Student: The target is a dinitrogenase iron-molybdenum cofactor biosynthesis domain-containing protein from Methanobacteriales: MKICIPVTEERGMDSEVSEHFGKTPLFAFYDDEINELEIIKIGGRHSGGGLTPAEIAVNSDADILICANIGSKAINLLRTHGVDVLMGARGTVAETLNMLKRGELTGATNPCKGRH

The starting antibody Fv, numbered sequentially along each chain, is: VH: QVQLLESGGKLVKPGGSLRLSCAASGFTKKPKISIWIRQAPGKGLEWISYITKFSTFIIYADSLMGRFTISRDNAKNSLYLQMNSLRTEDTAVYYCARWGLGIDLETGNLTFYNHWGQGTLVTVSS VL: DIVMTQSPLSLPVTPGEPASISCRSSQSAVDDDDLLFLEWYLQKPGQSPQLLIYLLSNRHSGVPDRFSGSGSGTDFTLKISRVEAEDAGVYYCMQRLEGYATFGGGTKVEIK

The two are predicted to dock like this:
Amino acid sequence: MKICIPVTEERGMDSEVSEHFGKTPLFAFYDDEINELEIIKIGGRHSGGGLTPAEIAVNSDADILICANIGSKAINLLRTHGVDVLMGARGTVAETLNMLKRGELTGATNPCKGRH
Amino acid sequence: QVQLLESGGKLVKPGGSLRLSCAASGFTKKPKISIWIRQAPGKGLEWISYITKFSTFIIYADSLMGRFTISRDNAKNSLYLQMNSLRTEDTAVYYCARWGLGIDLETGNLTFYNHWGQGTLVTVSS
Amino acid sequence: DIVMTQSPLSLPVTPGEPASISCRSSQSAVDDDDLLFLEWYLQKPGQSPQLLIYLLSNRHSGVPDRFSGSGSGTDFTLKISRVEAEDAGVYYCMQRLEGYATFGGGTKVEIK
């Protein structure tokens, strides 16, 4: 499983999770099959002509995005392109991966499951 | 070689139930969306439902009125459609598909995965 | 719900001539984003649909450069610069927005 986590710093597993998906150019990509972590700085600003964070996640090899919070437009874009999303992450990348293992993360509340 | 194979299509009476299966082979880990689409004889394509790889998002077309349920088994690399309360207007070829957009982070190359099965015919008739 | 309306419903074409297929959505695309999740498919007789164009204007792998997609707002167009016999079939536009996929009604391209 390849996991994408928005972060505020480049400190490997100790990197802090960003409070909001759209507020950072830094993304941790973790592959749980080979136990490898890479942190990537994405150069484009939303208004500056590069891809948005949501577009980067859609275009990435990530299977799932784990974040603290995410806006409804971004979550709909990710889901439309098959990126699974979990919310409620806090602390570091390591702590977030432990929350995932313990089932402490939540799926997004909208749109309607089984309805639109 | 990537392949999707639908199965389980047959003749069923109105009000009946049927479960369709879609087996996938030859995929790497890239495609993220699994989809059911149908086509009534002589008609256009109609989207039915889709499910994300880890099932955090599932959605259905309003026209189904809660009669169908999509599911997947990642260990078997399989997609399912449980169809209940079947009506004559559900007569169609049912396709499974897998879609996804990927980027190779080392090269920046984009890959768009768009694969369809051959379809399985469901006939709902007295 | 978003409705995708295609025109014409049938398009007879002489080989070597251009063809143009229109697709109109009932609602504007989401926001001012540069990415429009609009796709074009060709379904040849007896076959599953095949992708021609994704993200409004990008040709899928192996699609000839005679195919081009364009549009903005609610109006989208597929153009074939010089139609060949192998281009016969039914063309569908499709929009993927907010977790939905909505197909147009189809345009049958026939070779005279």
């Amino acid at each position: 499983m390849k996991i994408c986590i928005p972060v505020t710093e480049e400190r490997g597993m100790d990197s802090e999770v960003s409070e909001h998906f759209g507020k950072t150019p830094l993304f941790a990509f973790y592959d749980d099959e080979i136990n490898e972590l890479e942190i990537i700085k994405i150069g484009g600003r939303h208004s500056g002509g590069g891809l948005t964070p949501a577009e980067i996640a859609v275009n990435s090899d990530a299977d799932i995005l784990i974040c603290a919070n995410i806006g409804s437009k971004a979550i709909n874009l990710l889901r439309t392109h098959g990126v699974d999303v979990l919310m409620g992450a806090r602390g570091t990348v390591a702590e977030t991966l432990n929350m995932l293992k313990r089932g402490e993360l939540t799926g997004a509340t909208n749109p309607c499951k089984g309805r639109h | 070689q990537v392949q999707l194979l639908e199965s389980g299509g047959k003749l069923v009476k109105p009000g009946g139930s049927l479960r369709l299966s879609c087996a996938a082979s030859g995929f790497t880990k890239k495609p993220k969306i699994s989809i059911w689409i149908r086509q009534a004889p002589g008609k256009g394509l109609e989207w039915i439902s889709y499910i994300t790889k880890f099932s955090t998002f599932i959605i259905y077309a309003d026209s189904l009125m809660g009669r169908f349920t999509i599911s997947r088994d990642n260990a078997k690399n399989s997609l399912y459609l449980q169809m209940n309360s079947l009506r004559t207007e559900d007569t169609a070829v049912y396709y499974c598909a897998r879609w996804g957009l990927g980027i190779d982070l080392e090269t920046g190359n984009l890959t768009f995965y768009n694969h369809w099965g051959q379809g399985t015919l469901v006939t709902v008739s007295s | 719900d978003i409705v995708m309306t295609q025109s014409p419903l049938s398009l007879p074409v002489t080989p070597g001539e251009p063809a143009s297929i229109s697709c109109r959505s009932s609602q504007s695309a989401v926001d001012d984003d540069d990415l429009l999740f609009l796709e074009w498919y060709l379904q040849k007789p007896g076959q599953s649909p095949q992708l021609l164009i994704y993200l409004l204007s990008n040709r899928h792998s192996g699609v000839p450069d005679r195919f081009s997609g364009s549009g903005s707002g609610t109006d989208f167009t597929l153009k074939i610069s010089r139609v060949e016999a192998e281009d016969a079939g039914v063309y569908y536009c499709m929009q993927r927005l907010e977790g939905y996929a909505t197909f147009g009604g189809g345009t049958k391209v026939e070779i005279k």

Tutor: Every structure and effect on binding here comes from prediction, not from laboratory measurement.

Student: If we introduce VH T52S in CDR-H2, should we expect the binder to improve?

Tutor: No, expect a decline. The swap keeps a hydroxyl and removes a methyl, but neither version has a reliable placement on the target, so contacts cannot explain the difference. The starting design stays the baseline.

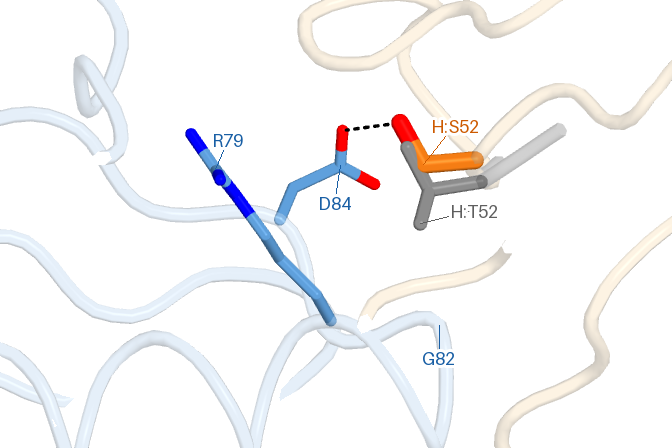
VH T52S near target Arg79, Gly82 and Asp84, with the old side chain gray, the new one orange and target residues blue. In every panel, a dashed line is a polar contact in that particular model; the text counts only contacts that most of the models share.

Student: Tell me whether VH L110K in CDR-H3 improves affinity.

Tutor: Yes, predicted affinity improves greatly, and this becomes the baseline. The Fv now settles into a defined position, yet VH Lys110 makes no consistent contact with the target. The benefit may be indirect, perhaps through the shape of the loop.

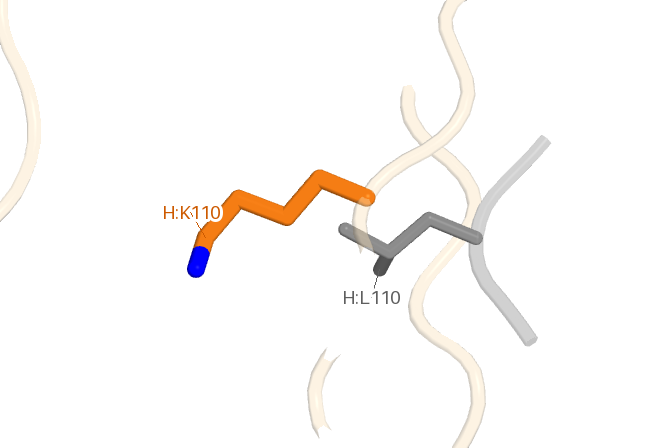
VH L110K, with the old binder laid onto the new pose and no target residue near enough to draw.

Student: Would the VH T52E candidate bind better or worse than the baseline?

Tutor: Far worse, by prediction. In the baseline, VH Thr52 rests against target Gly82 and hydrogen-bonds to target Asp84. With glutamate, the binding position becomes uncertain. A longer, negative side chain probably suits neither the tight space nor the neighboring acid.

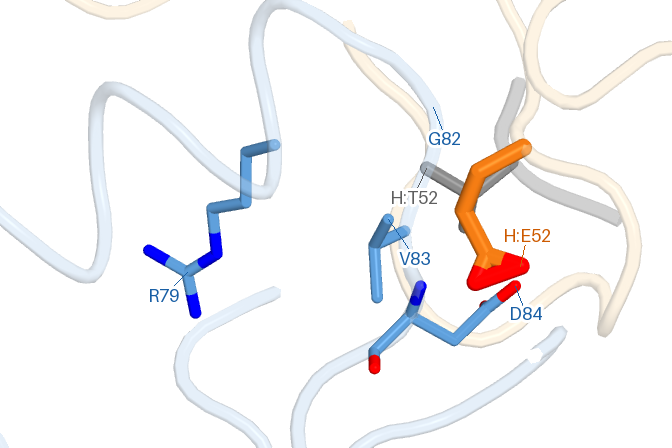
VH T52E laid onto the earlier design's pose, beside target Arg79, Gly82, Val83 and Asp84.

Student: Say whether VH T52I raises binding.

Tutor: It doesn't; it lowers predicted binding sharply, again leaving no dependable pose. Isoleucine is branched like threonine, but it is larger and has no hydroxyl to offer target Asp84. Shape alone seems insufficient.

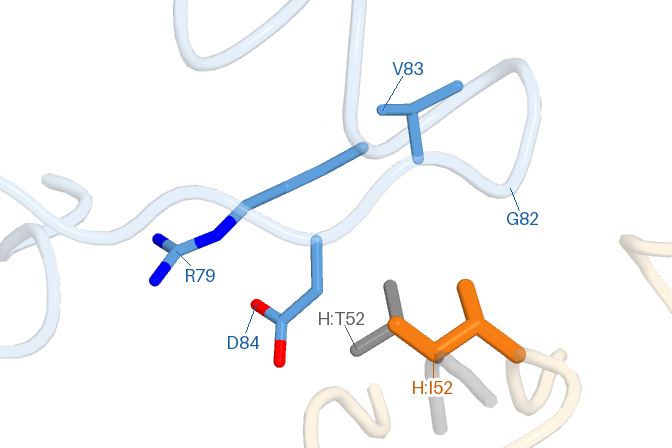
VH T52I with target Arg79, Gly82, Val83 and Asp84.

Student: Could VL Y100E in CDR-L3 cost the binder some of its grip?

Tutor: Yes, the modelled grip loosens a great deal. VL Tyr100 hydrogen-bonds to target Arg115. Glutamate might in principle pair with that arginine, but it only grazes target Cys112. The tyrosine's reach or ring probably matters, and it stays.

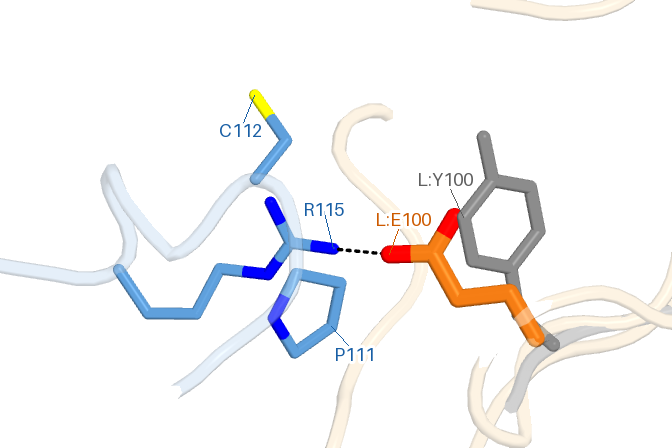
VL Y100E with target Pro111, Cys112 and Arg115.

Student: Is VH I33V in CDR-H1 bad news for binding?

Tutor: Yes, predicted binding suffers. VH Ile33 sits against target Gly82, whereas valine only skims the target from Arg79 to Gly82. Glycine has no side chain to meet its partner halfway, so the extra length of isoleucine may be needed.

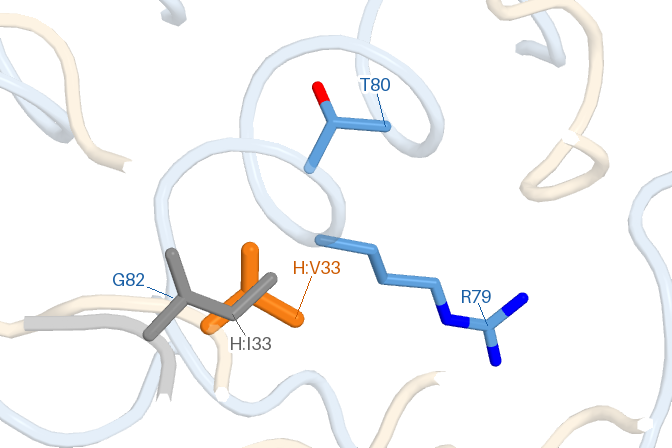
VH I33V with target Arg79, Thr80 and Gly82.

Student: Should we expect an improvement from VH T52A?

Tutor: No, expect a steep decline. Alanine cannot make threonine's hydrogen bond to target Asp84, and the Fv no longer docks convincingly. Since serine also fared worse, albeit in the starting design, I infer that this position wants both threonine's hydroxyl and its compact, branched shape.

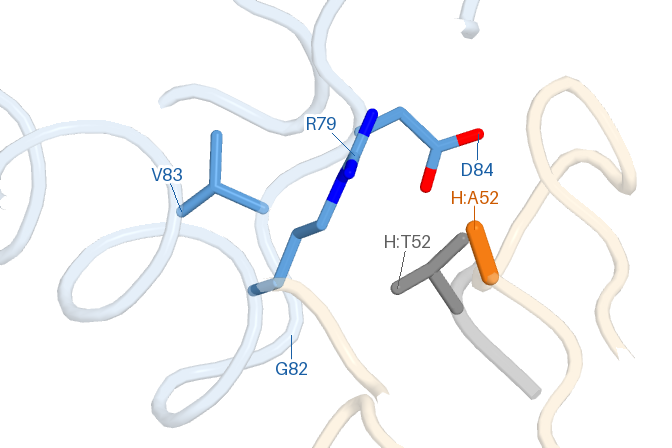
VH T52A with target Arg79, Gly82, Val83 and Asp84.

Student: Does VL F37Y in CDR-L1 improve affinity?

Tutor: Yes, computed affinity improves. VL Phe37 lies against Leu77, Thr80 and His81 on a target helix. Tyrosine keeps the contacts with Thr80 and His81, gives up Leu77 here, and adds a hydrogen bond to His81. Keeping the ring while giving the histidine a polar partner probably explains the gain. This candidate is the new baseline.

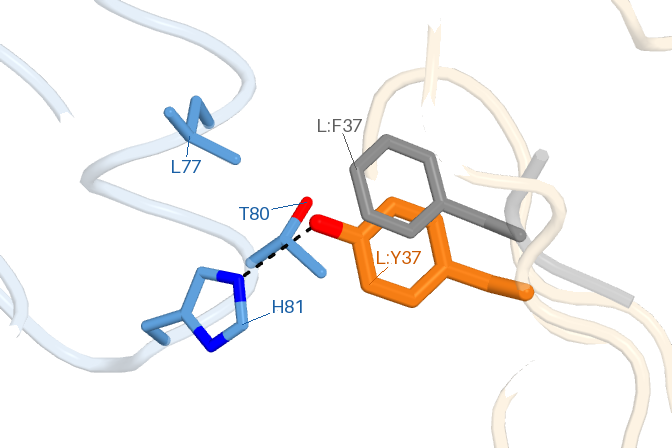
VL F37Y with target Leu77, Thr80 and His81.

Student: Would VH I33T bind better or worse than that baseline?

Tutor: Far worse, the prediction says. VH Ile33 nestles against target His81 and Gly82, while threonine hydrogen-bonds to the backbone of target Thr80 and Gly82. The Fv shifts: VH Thr52 presses against target Asp84 and VL Tyr37 regains target Leu77, but VH Leu105 leaves target Asn59. Together with valine, this suggests that isoleucine's nonpolar bulk is worth more here than new hydrogen bonds.

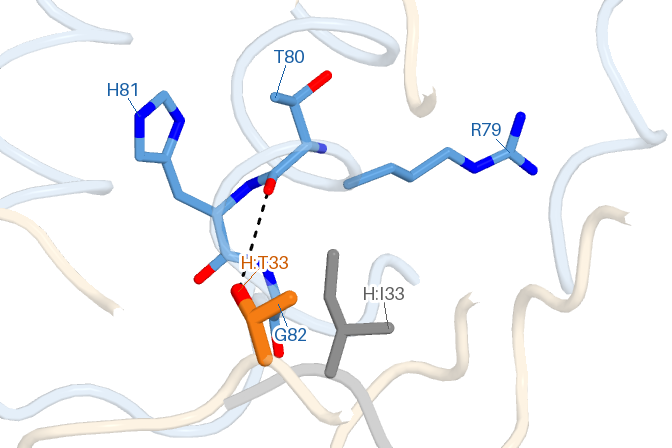
VH I33T with target Arg79, Thr80, His81 and Gly82.

Student: Say whether VH F57T in CDR-H2 raises binding.

Tutor: It doesn't; expected binding falls a long way. Both side chains touch target Arg79, but the binder moves when threonine is there. An aromatic ring offers arginine a broad, electron-rich face, which a small side chain probably cannot replace.

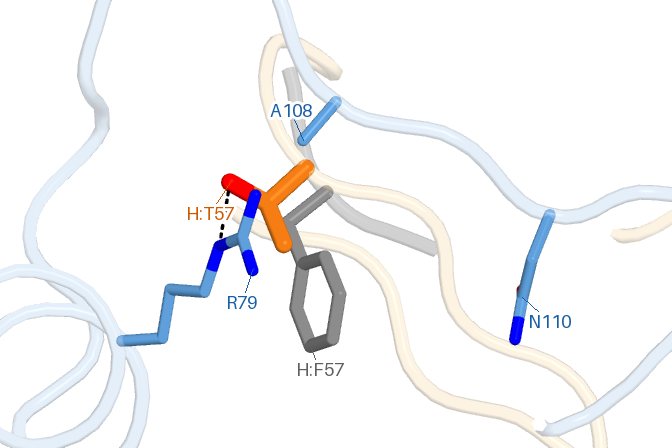
VH F57T with target Arg79, Ala108 and Asn110.

Student: Could VH I103S in CDR-H3 weaken the grip?

Tutor: No, the predicted grip stays about as before. VH Ile103 leans on target Asn59 and hydrogen-bonds to it through its own backbone, while serine just brushes it. That contact seems to contribute little. With no gain, the baseline keeps isoleucine.

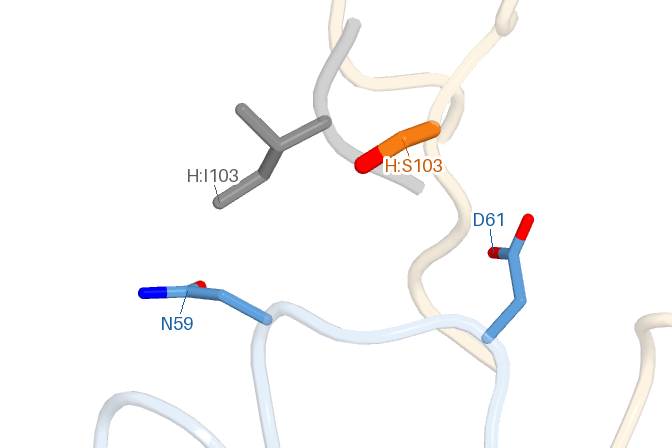
VH I103S near target Asn59 and Asp61, with the old binder laid onto the new pose.

Student: Is VH K53R in CDR-H2 bad news?

Tutor: No, the prediction is neutral. Lysine and arginine both form a salt bridge with target Asp63 and a backbone hydrogen bond to target Asp84. The pose moves and VL Arg96 loses its bond to the backbone of target Thr80, without an evident net cost. Either positive residue appears to serve, and lysine stays.

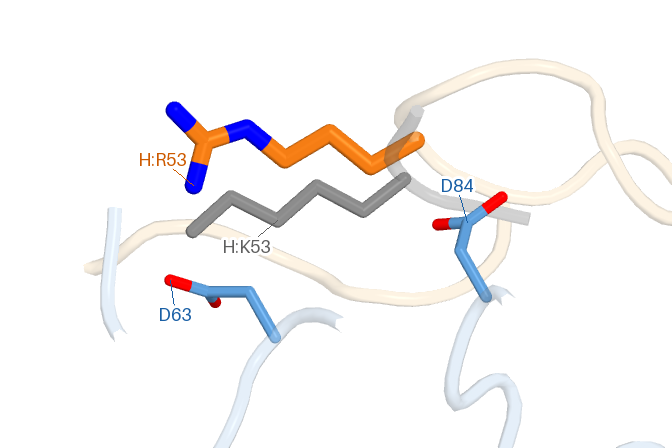
VH K53R with target Asp63 and Asp84.

Student: If we introduce VH K32R in CDR-H1, should we expect improvement?

Tutor: Yes, improvement is expected. VH Lys32 hardly reaches target His81 and Gly82. Arginine lies along target Gly82 and Val83 and hydrogen-bonds to the backbone of target Val58, Ser60 and Ala62. Its flat guanidinium group can donate in several directions, which probably suits the carbonyls where that helix ends. The Fv also shifts, and VL Glu98 gains a hydrogen bond to target Asn76. This becomes the baseline.

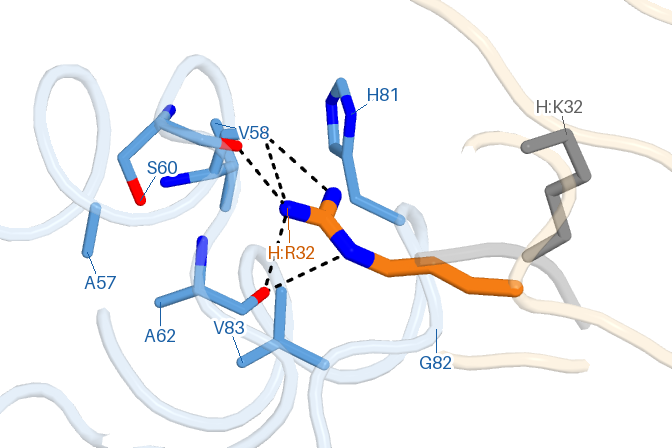
VH K32R with target Val58, Ser60, Ala62, Gly82 and Val83.

Student: Tell me whether VH T56Y in CDR-H2 improves affinity.

Tutor: No, predicted affinity drops. VH Thr56 fits along the target strand from Asp84 to Leu86, hydrogen-bonding to Asp84 and the backbone of Val85. Tyrosine touches target Ile64, Asp84 and Leu86, but of those bonds it keeps only the one from its own backbone to Asp84.

VH Thr52 gains contact with that aspartate, but VH Lys53 and Ser55 lose their backbone bonds to it, and VH Phe54 no longer rests against it. The large ring seems to disturb the loop's hold, so threonine stays.

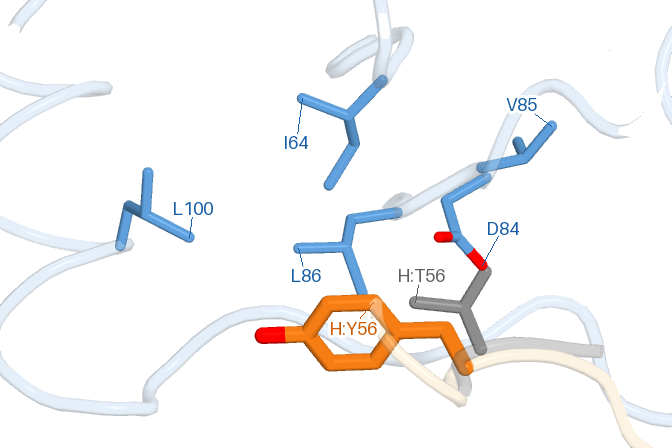
VH T56Y with target Ile64, Asp84, Val85 and Leu86.

Student: Would VH F57R bind better or worse?

Tutor: Far worse, as modelled. Where phenylalanine lies against target Arg79, arginine touches both it and target Asp84, bringing positive charges close together. The binder shifts, so VH Trp99 meets target Thr80 and VL Glu98 gains contacts with target Asn76 and Arg79. However, VH Thr52, Lys53 and Phe54 lose hydrogen bonds to Asp84. Repulsion may contribute, though neutral threonine also did badly, so the missing ring is the likely common cause.

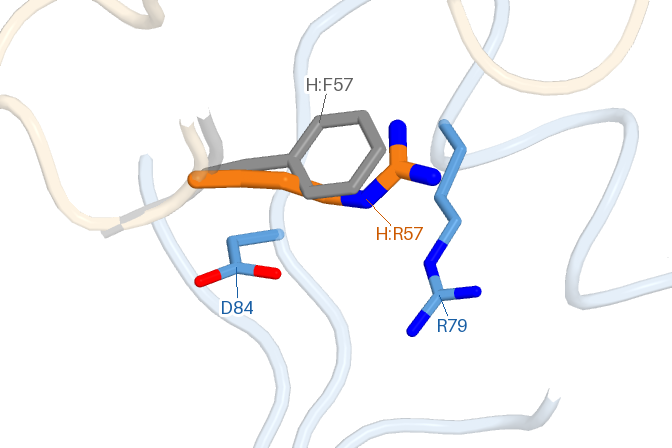
VH F57R beside target Arg79 and Asp84, with the old binder laid onto the new pose.

Student: Say whether VL G99D in CDR-L3 raises binding.

Tutor: It doesn't; it lowers computed binding. VL Gly99 lightly touches target Arg79 and Thr80, and aspartate only grazes Arg79, forming no salt bridge. VH Tyr50 loses its bond to the backbone of Arg79, and VL Glu98 loses its bond to target Asn76. Glycine's small size or flexibility may let these residues settle into place, and the baseline keeps it.

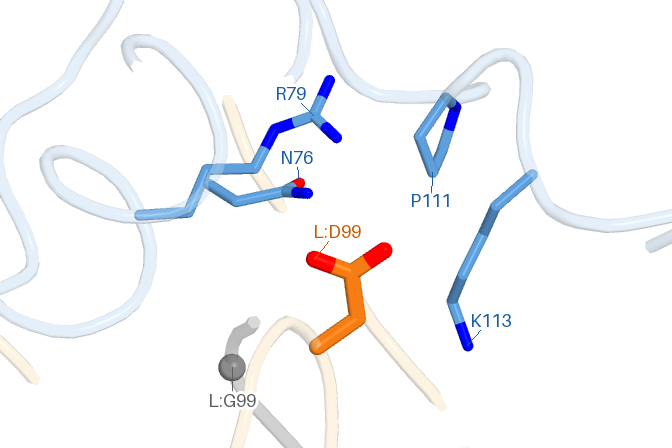
VL G99D with target Asn76, Arg79, Pro111 and Lys113.

Student: Could VH F54Y in CDR-H2 cost some grip?

Tutor: No, the expected grip is about the same. Both residues sit against target Met1, Asp63 and Asp84 and make the same backbone bond to Asp84. The added hydroxyl finds no evident partner, so phenylalanine stays.

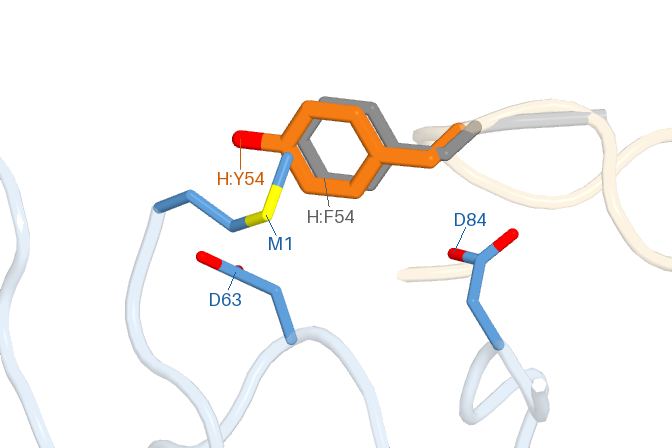
VH F54Y with target Met1, Asp63 and Asp84.

Student: Which design comes out best overall?

Tutor: The one carrying VH L110K, VL F37Y and VH K32R. It is predicted to bind far better than the start, with a confidently modelled interface. Its sequence is: VH: QVQLLESGGKLVKPGGSLRLSCAASGFTKKPRISIWIRQAPGKGLEWISYITKFSTFIIYADSLMGRFTISRDNAKNSLYLQMNSLRTEDTAVYYCARWGLGIDLETGNKTFYNHWGQGTLVTVSS VL: DIVMTQSPLSLPVTPGEPASISCRSSQSAVDDDDLLYLEWYLQKPGQSPQLLIYLLSNRHSGVPDRFSGSGSGTDFTLKISRVEAEDAGVYYCMQRLEGYATFGGGTKVEIK

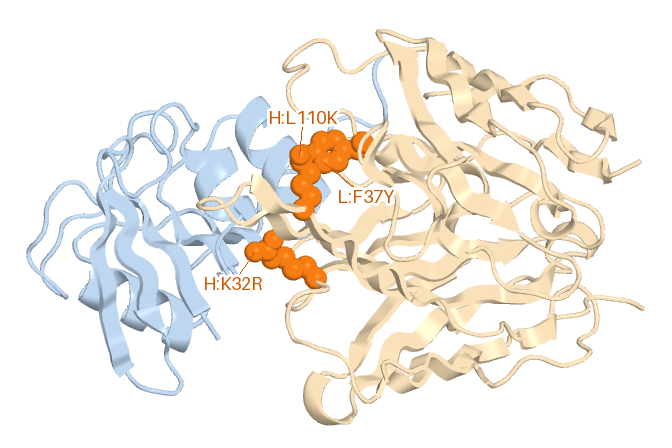
The whole final complex, with the target pale blue, the binder pale orange and side chains that differ from the start as orange spheres.

Student: What does this target want from a binder?

Tutor: The predictions favor a CDR-H2 that closely surrounds target Asp84, using the backbone from VH Lys53 to Thr56 and the hydroxyls of VH Thr52 and Thr56. They also favor a positive residue at VH 53 for target Asp63, and aromatic rings at VH 54 and 57, the latter against target Arg79.

In CDR-H1, they favor arginine at VH 32 to reach the target backbone from Val58 to Ala62, and isoleucine at VH 33 against target His81 and Gly82. Along the target helix from Asn76 to His81, VL Tyr37, Arg96 and Glu98 supply hydrogen bonds, joined by VH Tyr50. Lysine is strongly favored over leucine at VH 110 despite having no steady contact, while VH 103 tolerates serine.

The predictions argue against replacing VH Thr52, shrinking VH Ile33, putting a bulky ring at VH 56 or removing the one at VH 57. They also discourage acids at VL 99 and 100, even with target arginines nearby.